Biochemist: The target is a bacterial helix-hairpin-helix DNA-binding motif class 1 domain-containing protein.

Its sequence is: MEKTESPQSLLDLNTASKEELMSINGIGPVLSARIIAGRPYRTVDDLLKVKGIGPKRLREFSPYVVVGKE

The starting minibinder is: SAKKELEILAEIILSYLELEKFKEFLITVEKFLKLYKKENGSKDKYFRKASENFQKAKYYFKKGIIDEDSYDVYLNIADNIALLVENQ

A model of the two together, with the target as the first chain:
């Protein structure tokens, strides 16, 4: 699977597959596994609880992810 | 085999990252990169990214810098190496 950015293709942090998460630039096999292990998420900002995701990475990933469908 | 040795080194690298044993991480990454280059050459983009990040990580480690930016570099190396193993 190729890694591509999709500015409007939003991935649900609680349901996206590992491969879907890895489509986001900067998320590889290690970080995606950590994201999955940290489920569930209540908000996108809850990604900060994941080791390796600080404020900089949160800003980079936030345009591509959501939590649930409101 | 060299393929199996690379897989084992990648697992060890991940373990040292989780334990935050960055000296041992860097030593093991260097072993991985040397063996990978010998067996597969240096053209894969993730090998080039891992090699660049390895130099940055050595710099951060030598200077004693511990922050989000330095940890990002170690994590990126681990992700690059995982991709190299998956793709071999």

Structural biologist: All the structures and binding effects we discuss are computed predictions, not measurements.

Biochemist: Hypothetically, would D72E make this binder worse or better at binding?

Structural biologist: Better, by prediction. Binder Asp72, in helix 4, forms a salt bridge with target Arg57. Glutamate keeps it and also rests against the arginine, probably thanks to its extra methylene. Binder Glu68 gains a hydrogen bond to the target's Gly54 backbone. This variant becomes the incumbent, the best design so far and the one we build on.

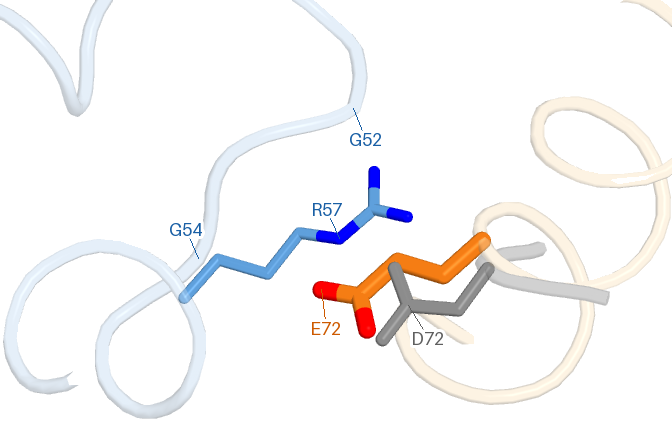
D72E is shown with the old side chain gray, the new one orange, and target Gly52, Gly54 and Arg57 blue. Only one of the repeated predictions is pictured each time, with dashes for its possible hydrogen bonds; the discussion ignores those that don't recur across predictions.

Biochemist: Would swapping the incumbent for D79L+E86Y improve our hit?

Structural biologist: No, a large predicted setback, with no reliable binding pose. Both mutations are in helix 4. Binder Asp79 hydrogen-bonds to the backbone of target Gly28, Val30 and Leu31, while binder Glu86 touches target Pro29. Leucine's side chain cannot make those bonds, a likely cost, though neither mutation is isolated.

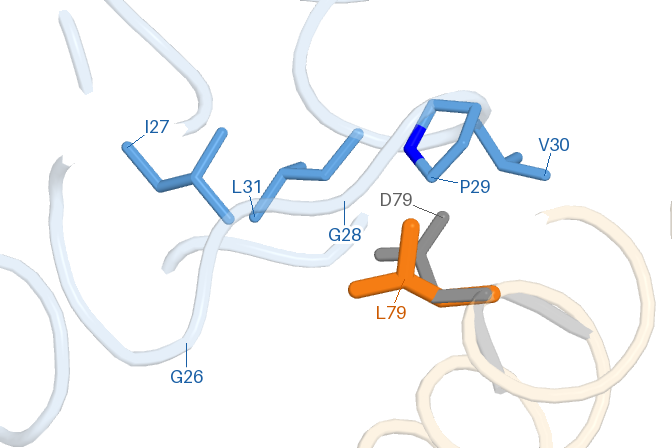
D79L is overlaid on the earlier pose beside target Gly28, Val30 and Leu31.

Biochemist: Weaker or stronger: the binder with E72Y+D79Q?

Structural biologist: Stronger, in the model, so both carry forward. Binder Tyr72 gives up the salt bridge but still lies against target Arg57, and hydrogen-bonds to the target's Gly26 backbone. Binder Gln79 preserves aspartate's backbone bonds, so they need no negative charge. Binder Glu68 gains contact with target Lys56, while binder Asn76 loses its bond to target Arg57. The credit belongs to the pair.

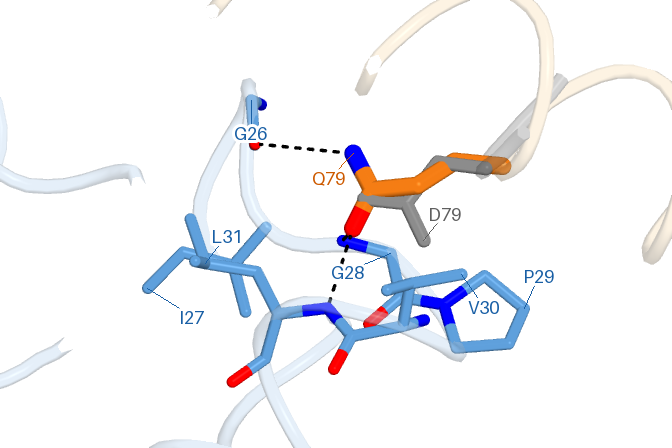
D79Q is shown with target Gly28, Pro29, Val30 and Leu31.

Biochemist: Tell me whether binding rises after D44N.

Structural biologist: No, predicted binding falls. Neither residue at this binder loop position steadily touches the target. Elsewhere, binder Glu20 and Glu68 lose their packing against target Lys51 and Arg57, respectively, but the contacts don't explain why.

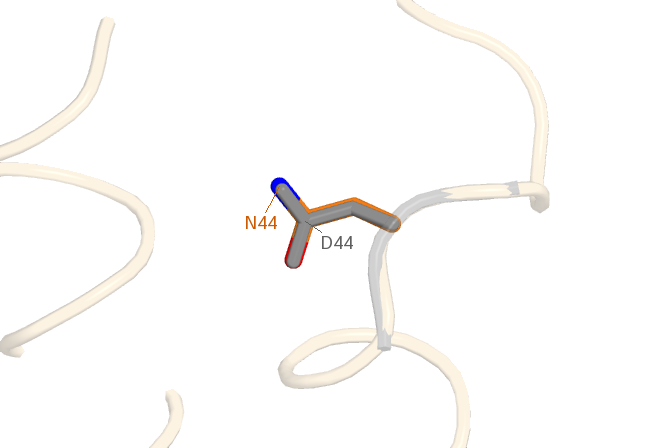
D44N is shown with no target residue close enough to draw.

Biochemist: I need a binder at least as good as the incumbent. Does E52K clear that bar?

Structural biologist: No, it is predicted to fall far short. Binder Glu52, in helix 3, has no lasting target contact, yet the variant cannot be placed with confidence. Reversing the charge may be unfavorable against a site rich in lysine and arginine, but that is conjecture.

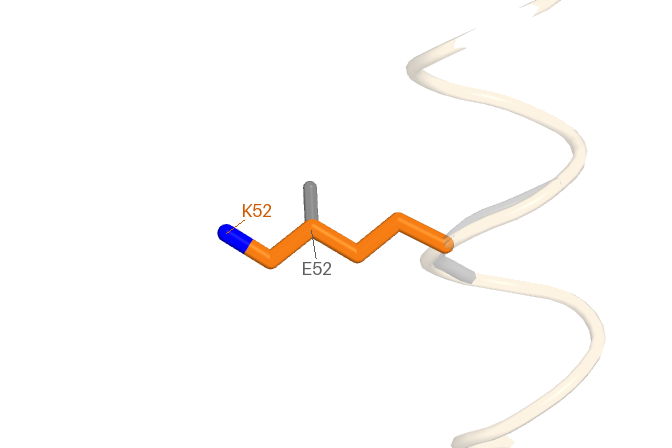
E52K is overlaid on the earlier pose, with no target residue nearby.

Biochemist: Would N76D+Q79N make binding worse or better?

Structural biologist: Far worse, as computed. In helix 4, binder Asn76 only grazes target Gly26, and aspartate makes no steady contact. Binder Asn79 keeps the backbone bond to target Val30 but loses those to Gly28 and Leu31. Shortening alone seems insufficient to explain that, since the equally short aspartate makes these bonds. Side-chain chemistry or the accompanying mutation may matter too.

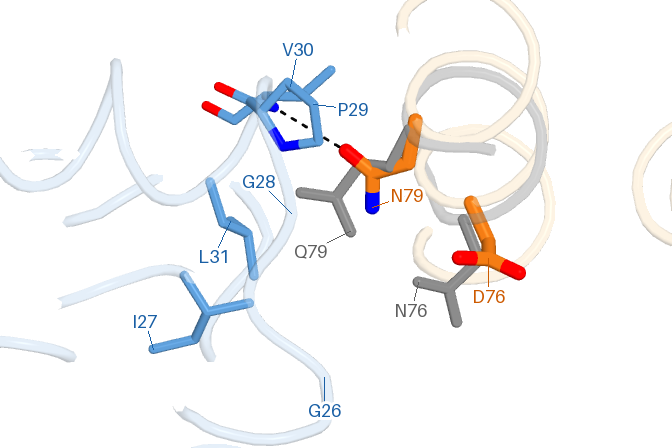
N76D+Q79N is shown with target Gly26, Gly28, Val30 and Leu31.

Biochemist: Would E24D+N40H+A57G+Y72D improve on the incumbent?

Structural biologist: No, the prediction is a setback. The first three mutations, in helices 2 and 3, make no steady target contact. Binder Asp72 restores the salt bridge to target Arg57 but loses tyrosine's bond to target Gly26, and binder Glu68 loses its backbone bonds to target Gly54 and Lys56. Those losses may outweigh contacts gained elsewhere, though any of the mutations could contribute.

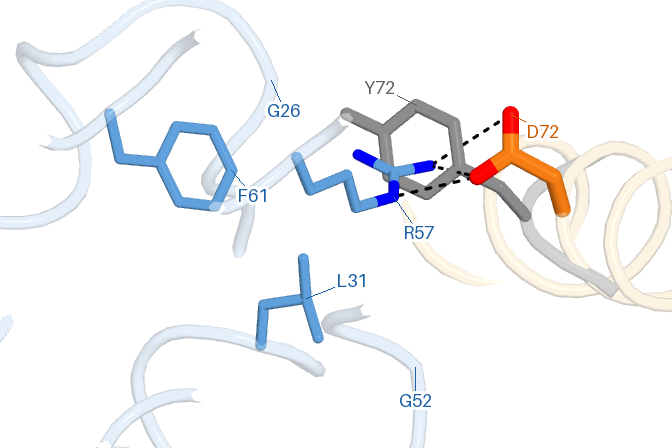
Y72D is shown with target Gly26, Arg57 and Phe61.

Biochemist: Is the binder weaker or stronger with L14F+E68T?

Structural biologist: Much weaker by prediction, with no dependable pose. Binder Leu14, in helix 1, just brushes target Val30. Binder Glu68, in helix 4, hydrogen-bonds to the backbone of target Gly54, Lys56 and Arg57 and pairs with that arginine's charge. A carboxylate suits the exposed backbone NH groups at the start of this target helix. Threonine lacks its reach and charge, although the bulkier phenylalanine could also hurt.

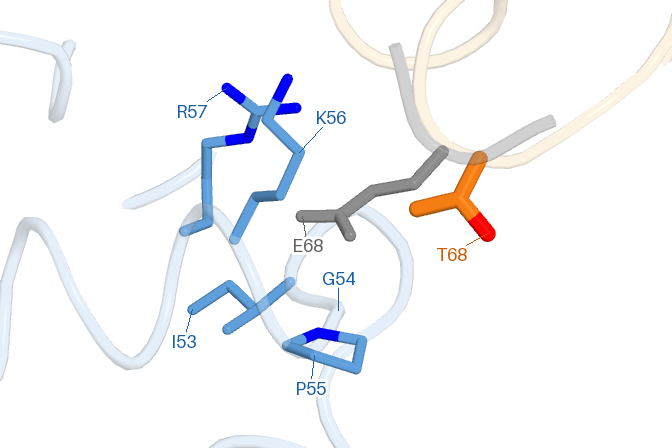
E68T is overlaid on the earlier pose beside target Gly54, Lys56 and Arg57.

Biochemist: Does binding rise after E68Q+D69E+L75D+Q79R?

Structural biologist: No, computed binding falls steeply, and no convincing complex emerges. All four lie in helix 4. In the incumbent, binder Asp69 forms salt bridges with target Lys56 and Arg57, and binder Leu75 nestles against target Val30 and Leu31. The variant lengthens that aspartate and replaces the leucine with a charge. It also neutralizes binder Glu68 and puts arginine where binder Gln79 meets the target backbone. The effects cannot be separated.

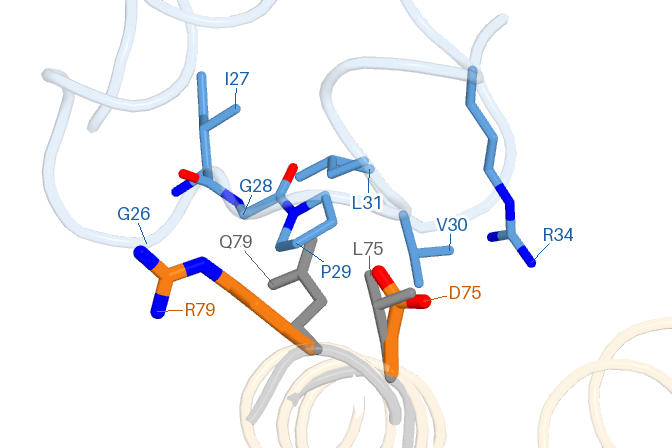
L75D+Q79R is overlaid on the earlier pose beside target Gly28, Val30, Leu31 and Arg34.

Biochemist: Is A78G at least as good as the incumbent?

Structural biologist: No, it falls well short in the prediction, and its pose is uncertain. Binder Ala78 has only a glancing contact with target Val30, which explains little. Glycine's flexibility may destabilize helix 4, which carries most of the interface.

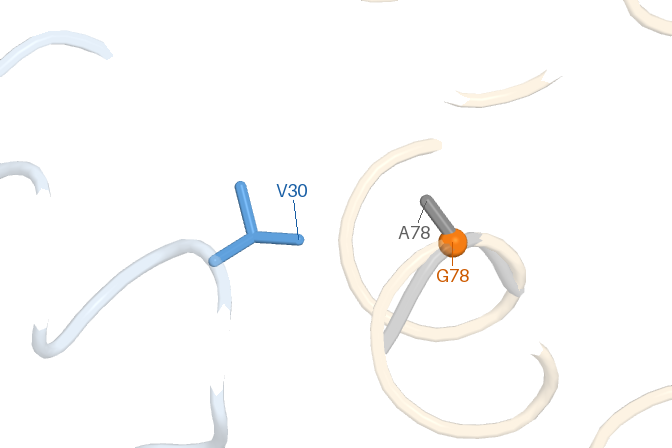
A78G is overlaid on the earlier pose beside target Val30.

Biochemist: Hypothetically, is binding worse or better with E68Y?

Structural biologist: Far worse, says the model, which finds no trustworthy pose. Here binder Glu68 changes alone. A bulky, neutral ring probably cannot reproduce its bonds to the backbone of target Gly54, Lys56 and Arg57, and it offers no salt bridge.

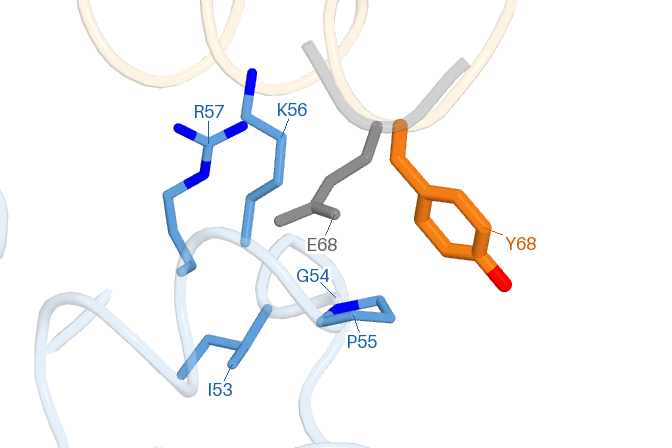
E68Y is overlaid on the earlier pose beside target Gly54, Lys56 and Arg57.

Biochemist: Would trading the incumbent for Y72N improve our hit?

Structural biologist: No, a major predicted setback, without a settled pose. Binder Tyr72 spans target Gly26 and Arg57. Asparagine may suffer because it has neither tyrosine's reach nor the charge that lets aspartate or glutamate pair with that arginine.

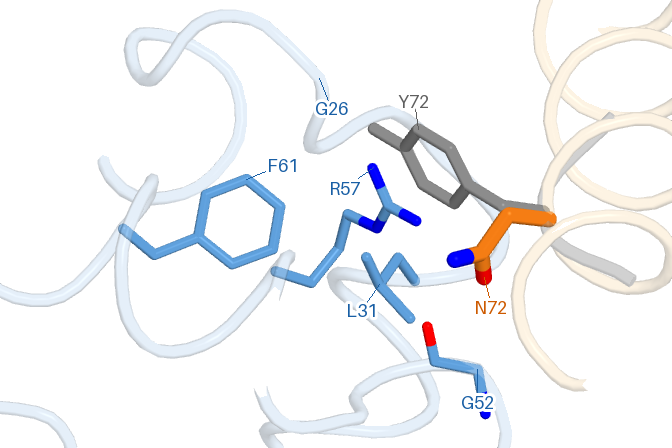
Y72N is overlaid on the earlier pose beside target Gly26, Arg57 and Phe61.

Biochemist: Weaker or stronger: E20D+S51V+A57G+I66Y?

Structural biologist: Stronger, as modelled, and all four join the incumbent. In a binder loop, Asp20 keeps glutamate's salt bridge to target Lys51 but loses the packing against it. Binder positions 51 and 57, in helix 3, and 66, in a loop, have no steady target contact before or after. The contacts don't explain the gain, and no single mutation can claim it.

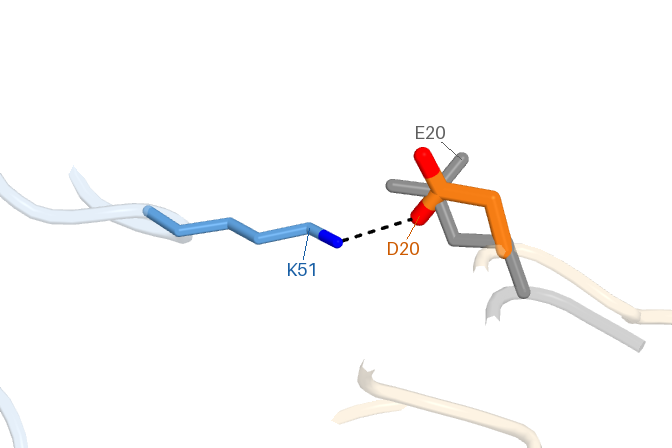
E20D is shown with target Lys51.

Biochemist: Determine whether binding rises after L17D+L75I.

Structural biologist: No, it is expected to drop sharply, with no clear pose. Binder Leu17, in helix 1, skims target Arg34 and Lys51, while binder Leu75 sits against target Val30 and Leu31. Aspartate might disturb helix 1, or isoleucine's branch near the backbone might fit that hydrophobic patch poorly.

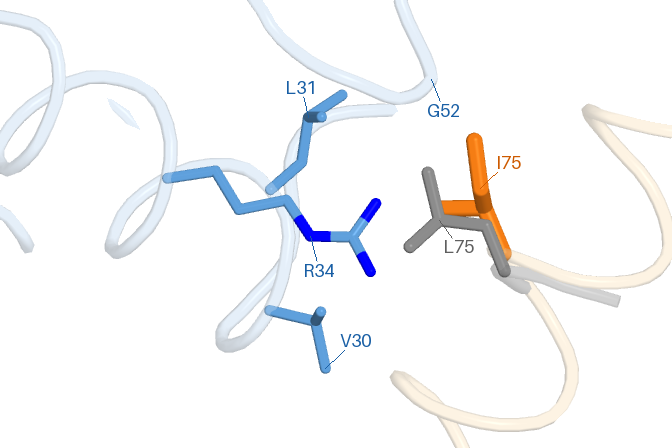
L75I is overlaid on the earlier pose beside target Val30, Leu31 and Arg34.

Biochemist: I need to at least match the incumbent. Does E18Q+N76Y manage that?

Structural biologist: No, predicted binding falls far short. Binder Glu18, in helix 1, has a salt bridge to target Arg34 and bonds through its own backbone to target Lys51. Glutamine makes only a hydrogen bond to that arginine. Binder Tyr76 finds no steady contact, and binder Gln79 loses its bond to target Val30. Both the lost charge and the added bulk are plausible causes.

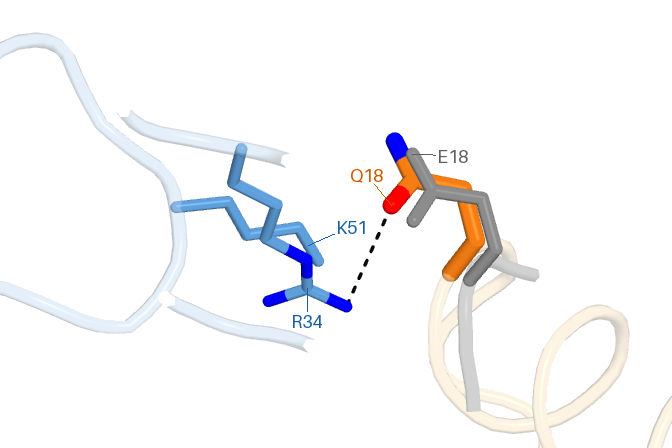
E18Q is shown with target Arg34 and Lys51.

Biochemist: Would E68I+L83Y make this a worse binder or a better one?

Structural biologist: A much worse one, by prediction, and it cannot be reliably positioned. Isoleucine removes binder Glu68's carboxylate, and every variant replacing that residue fares badly. Binder Leu83, in helix 4, leans on target Pro29, where a larger tyrosine might add to the damage.

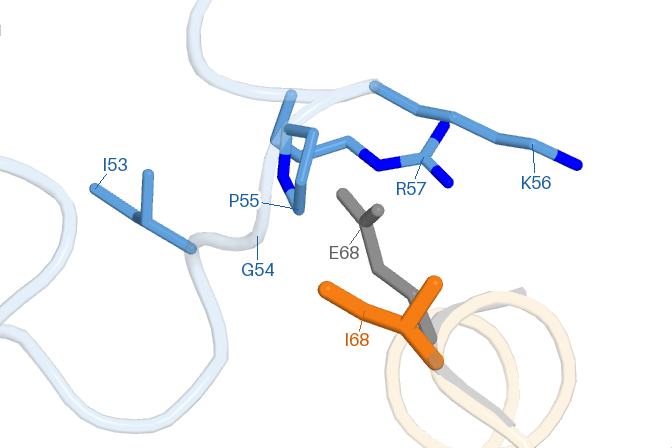
E68I is overlaid on the earlier pose beside target Gly54, Lys56 and Arg57.

Biochemist: Would switching to L75E+Q79V improve our hit?

Structural biologist: No, a large computed setback. Binder Val79 scarcely reaches target Gly28 and Pro29. The pose shifts, and binder Glu75 takes over the backbone bonds to target Gly28, Val30 and Leu31, while binder Glu18 loses its salt bridge to target Arg34. This suggests the site favors a hydrogen-bond acceptor, but supplying it one helical turn earlier displaces other contacts.

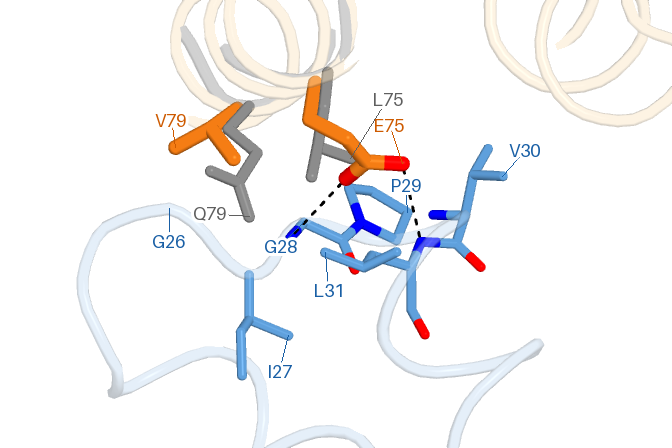
L75E+Q79V is shown beside target Gly28, Val30 and Leu31, with the old binder overlaid on the new pose.

Biochemist: Which design is best overall?

Structural biologist: The one carrying E20D+S51V+A57G+I66Y+D72Y+D79Q relative to the start. It is predicted to bind far better than the starting design, with a confidently modelled interface.

Its sequence is: SAKKELEILAEIILSYLELDKFKEFLITVEKFLKLYKKENGSKDKYFRKAVENFQKGKYYFKKGIYDEDSYYVYLNIAQNIALLVENQ

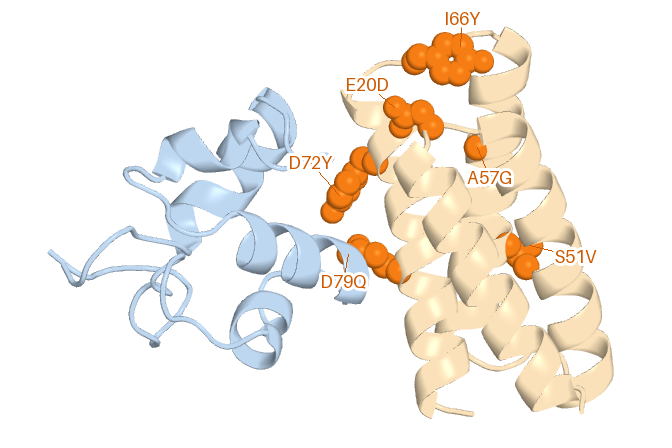
The final complex shows the target pale blue and the binder pale orange, with side chains that differ from the start as orange spheres.

Biochemist: What does this target want from a binder?

Structural biologist: The predictions favor a helix that presents hydrogen-bond acceptors to two stretches of target backbone: binder Glu68 for target Gly54, Lys56 and Arg57, and binder Gln79 for target Gly28, Val30 and Leu31, where aspartate also makes the bonds. Between them, binder Tyr72 links target Gly26 and Arg57, and binder Tyr71 engages target Arg34, Lys51 and Gly52.

They also favor acidic side chains at binder positions 18, 20 and 69, facing the target's lysines and arginines. Nonpolar binder residues Leu14, Leu75, Ala82 and Leu83 together cover target Pro29, Val30 and Leu31.

Single mutations argue against tyrosine at binder position 68, asparagine at 72, glycine at 78, and even the remote D44N and E52K. Less directly, combined mutations argue against replacing binder Leu75, neutralizing binder Glu18, or putting asparagine, arginine or a hydrophobic side chain at binder position 79.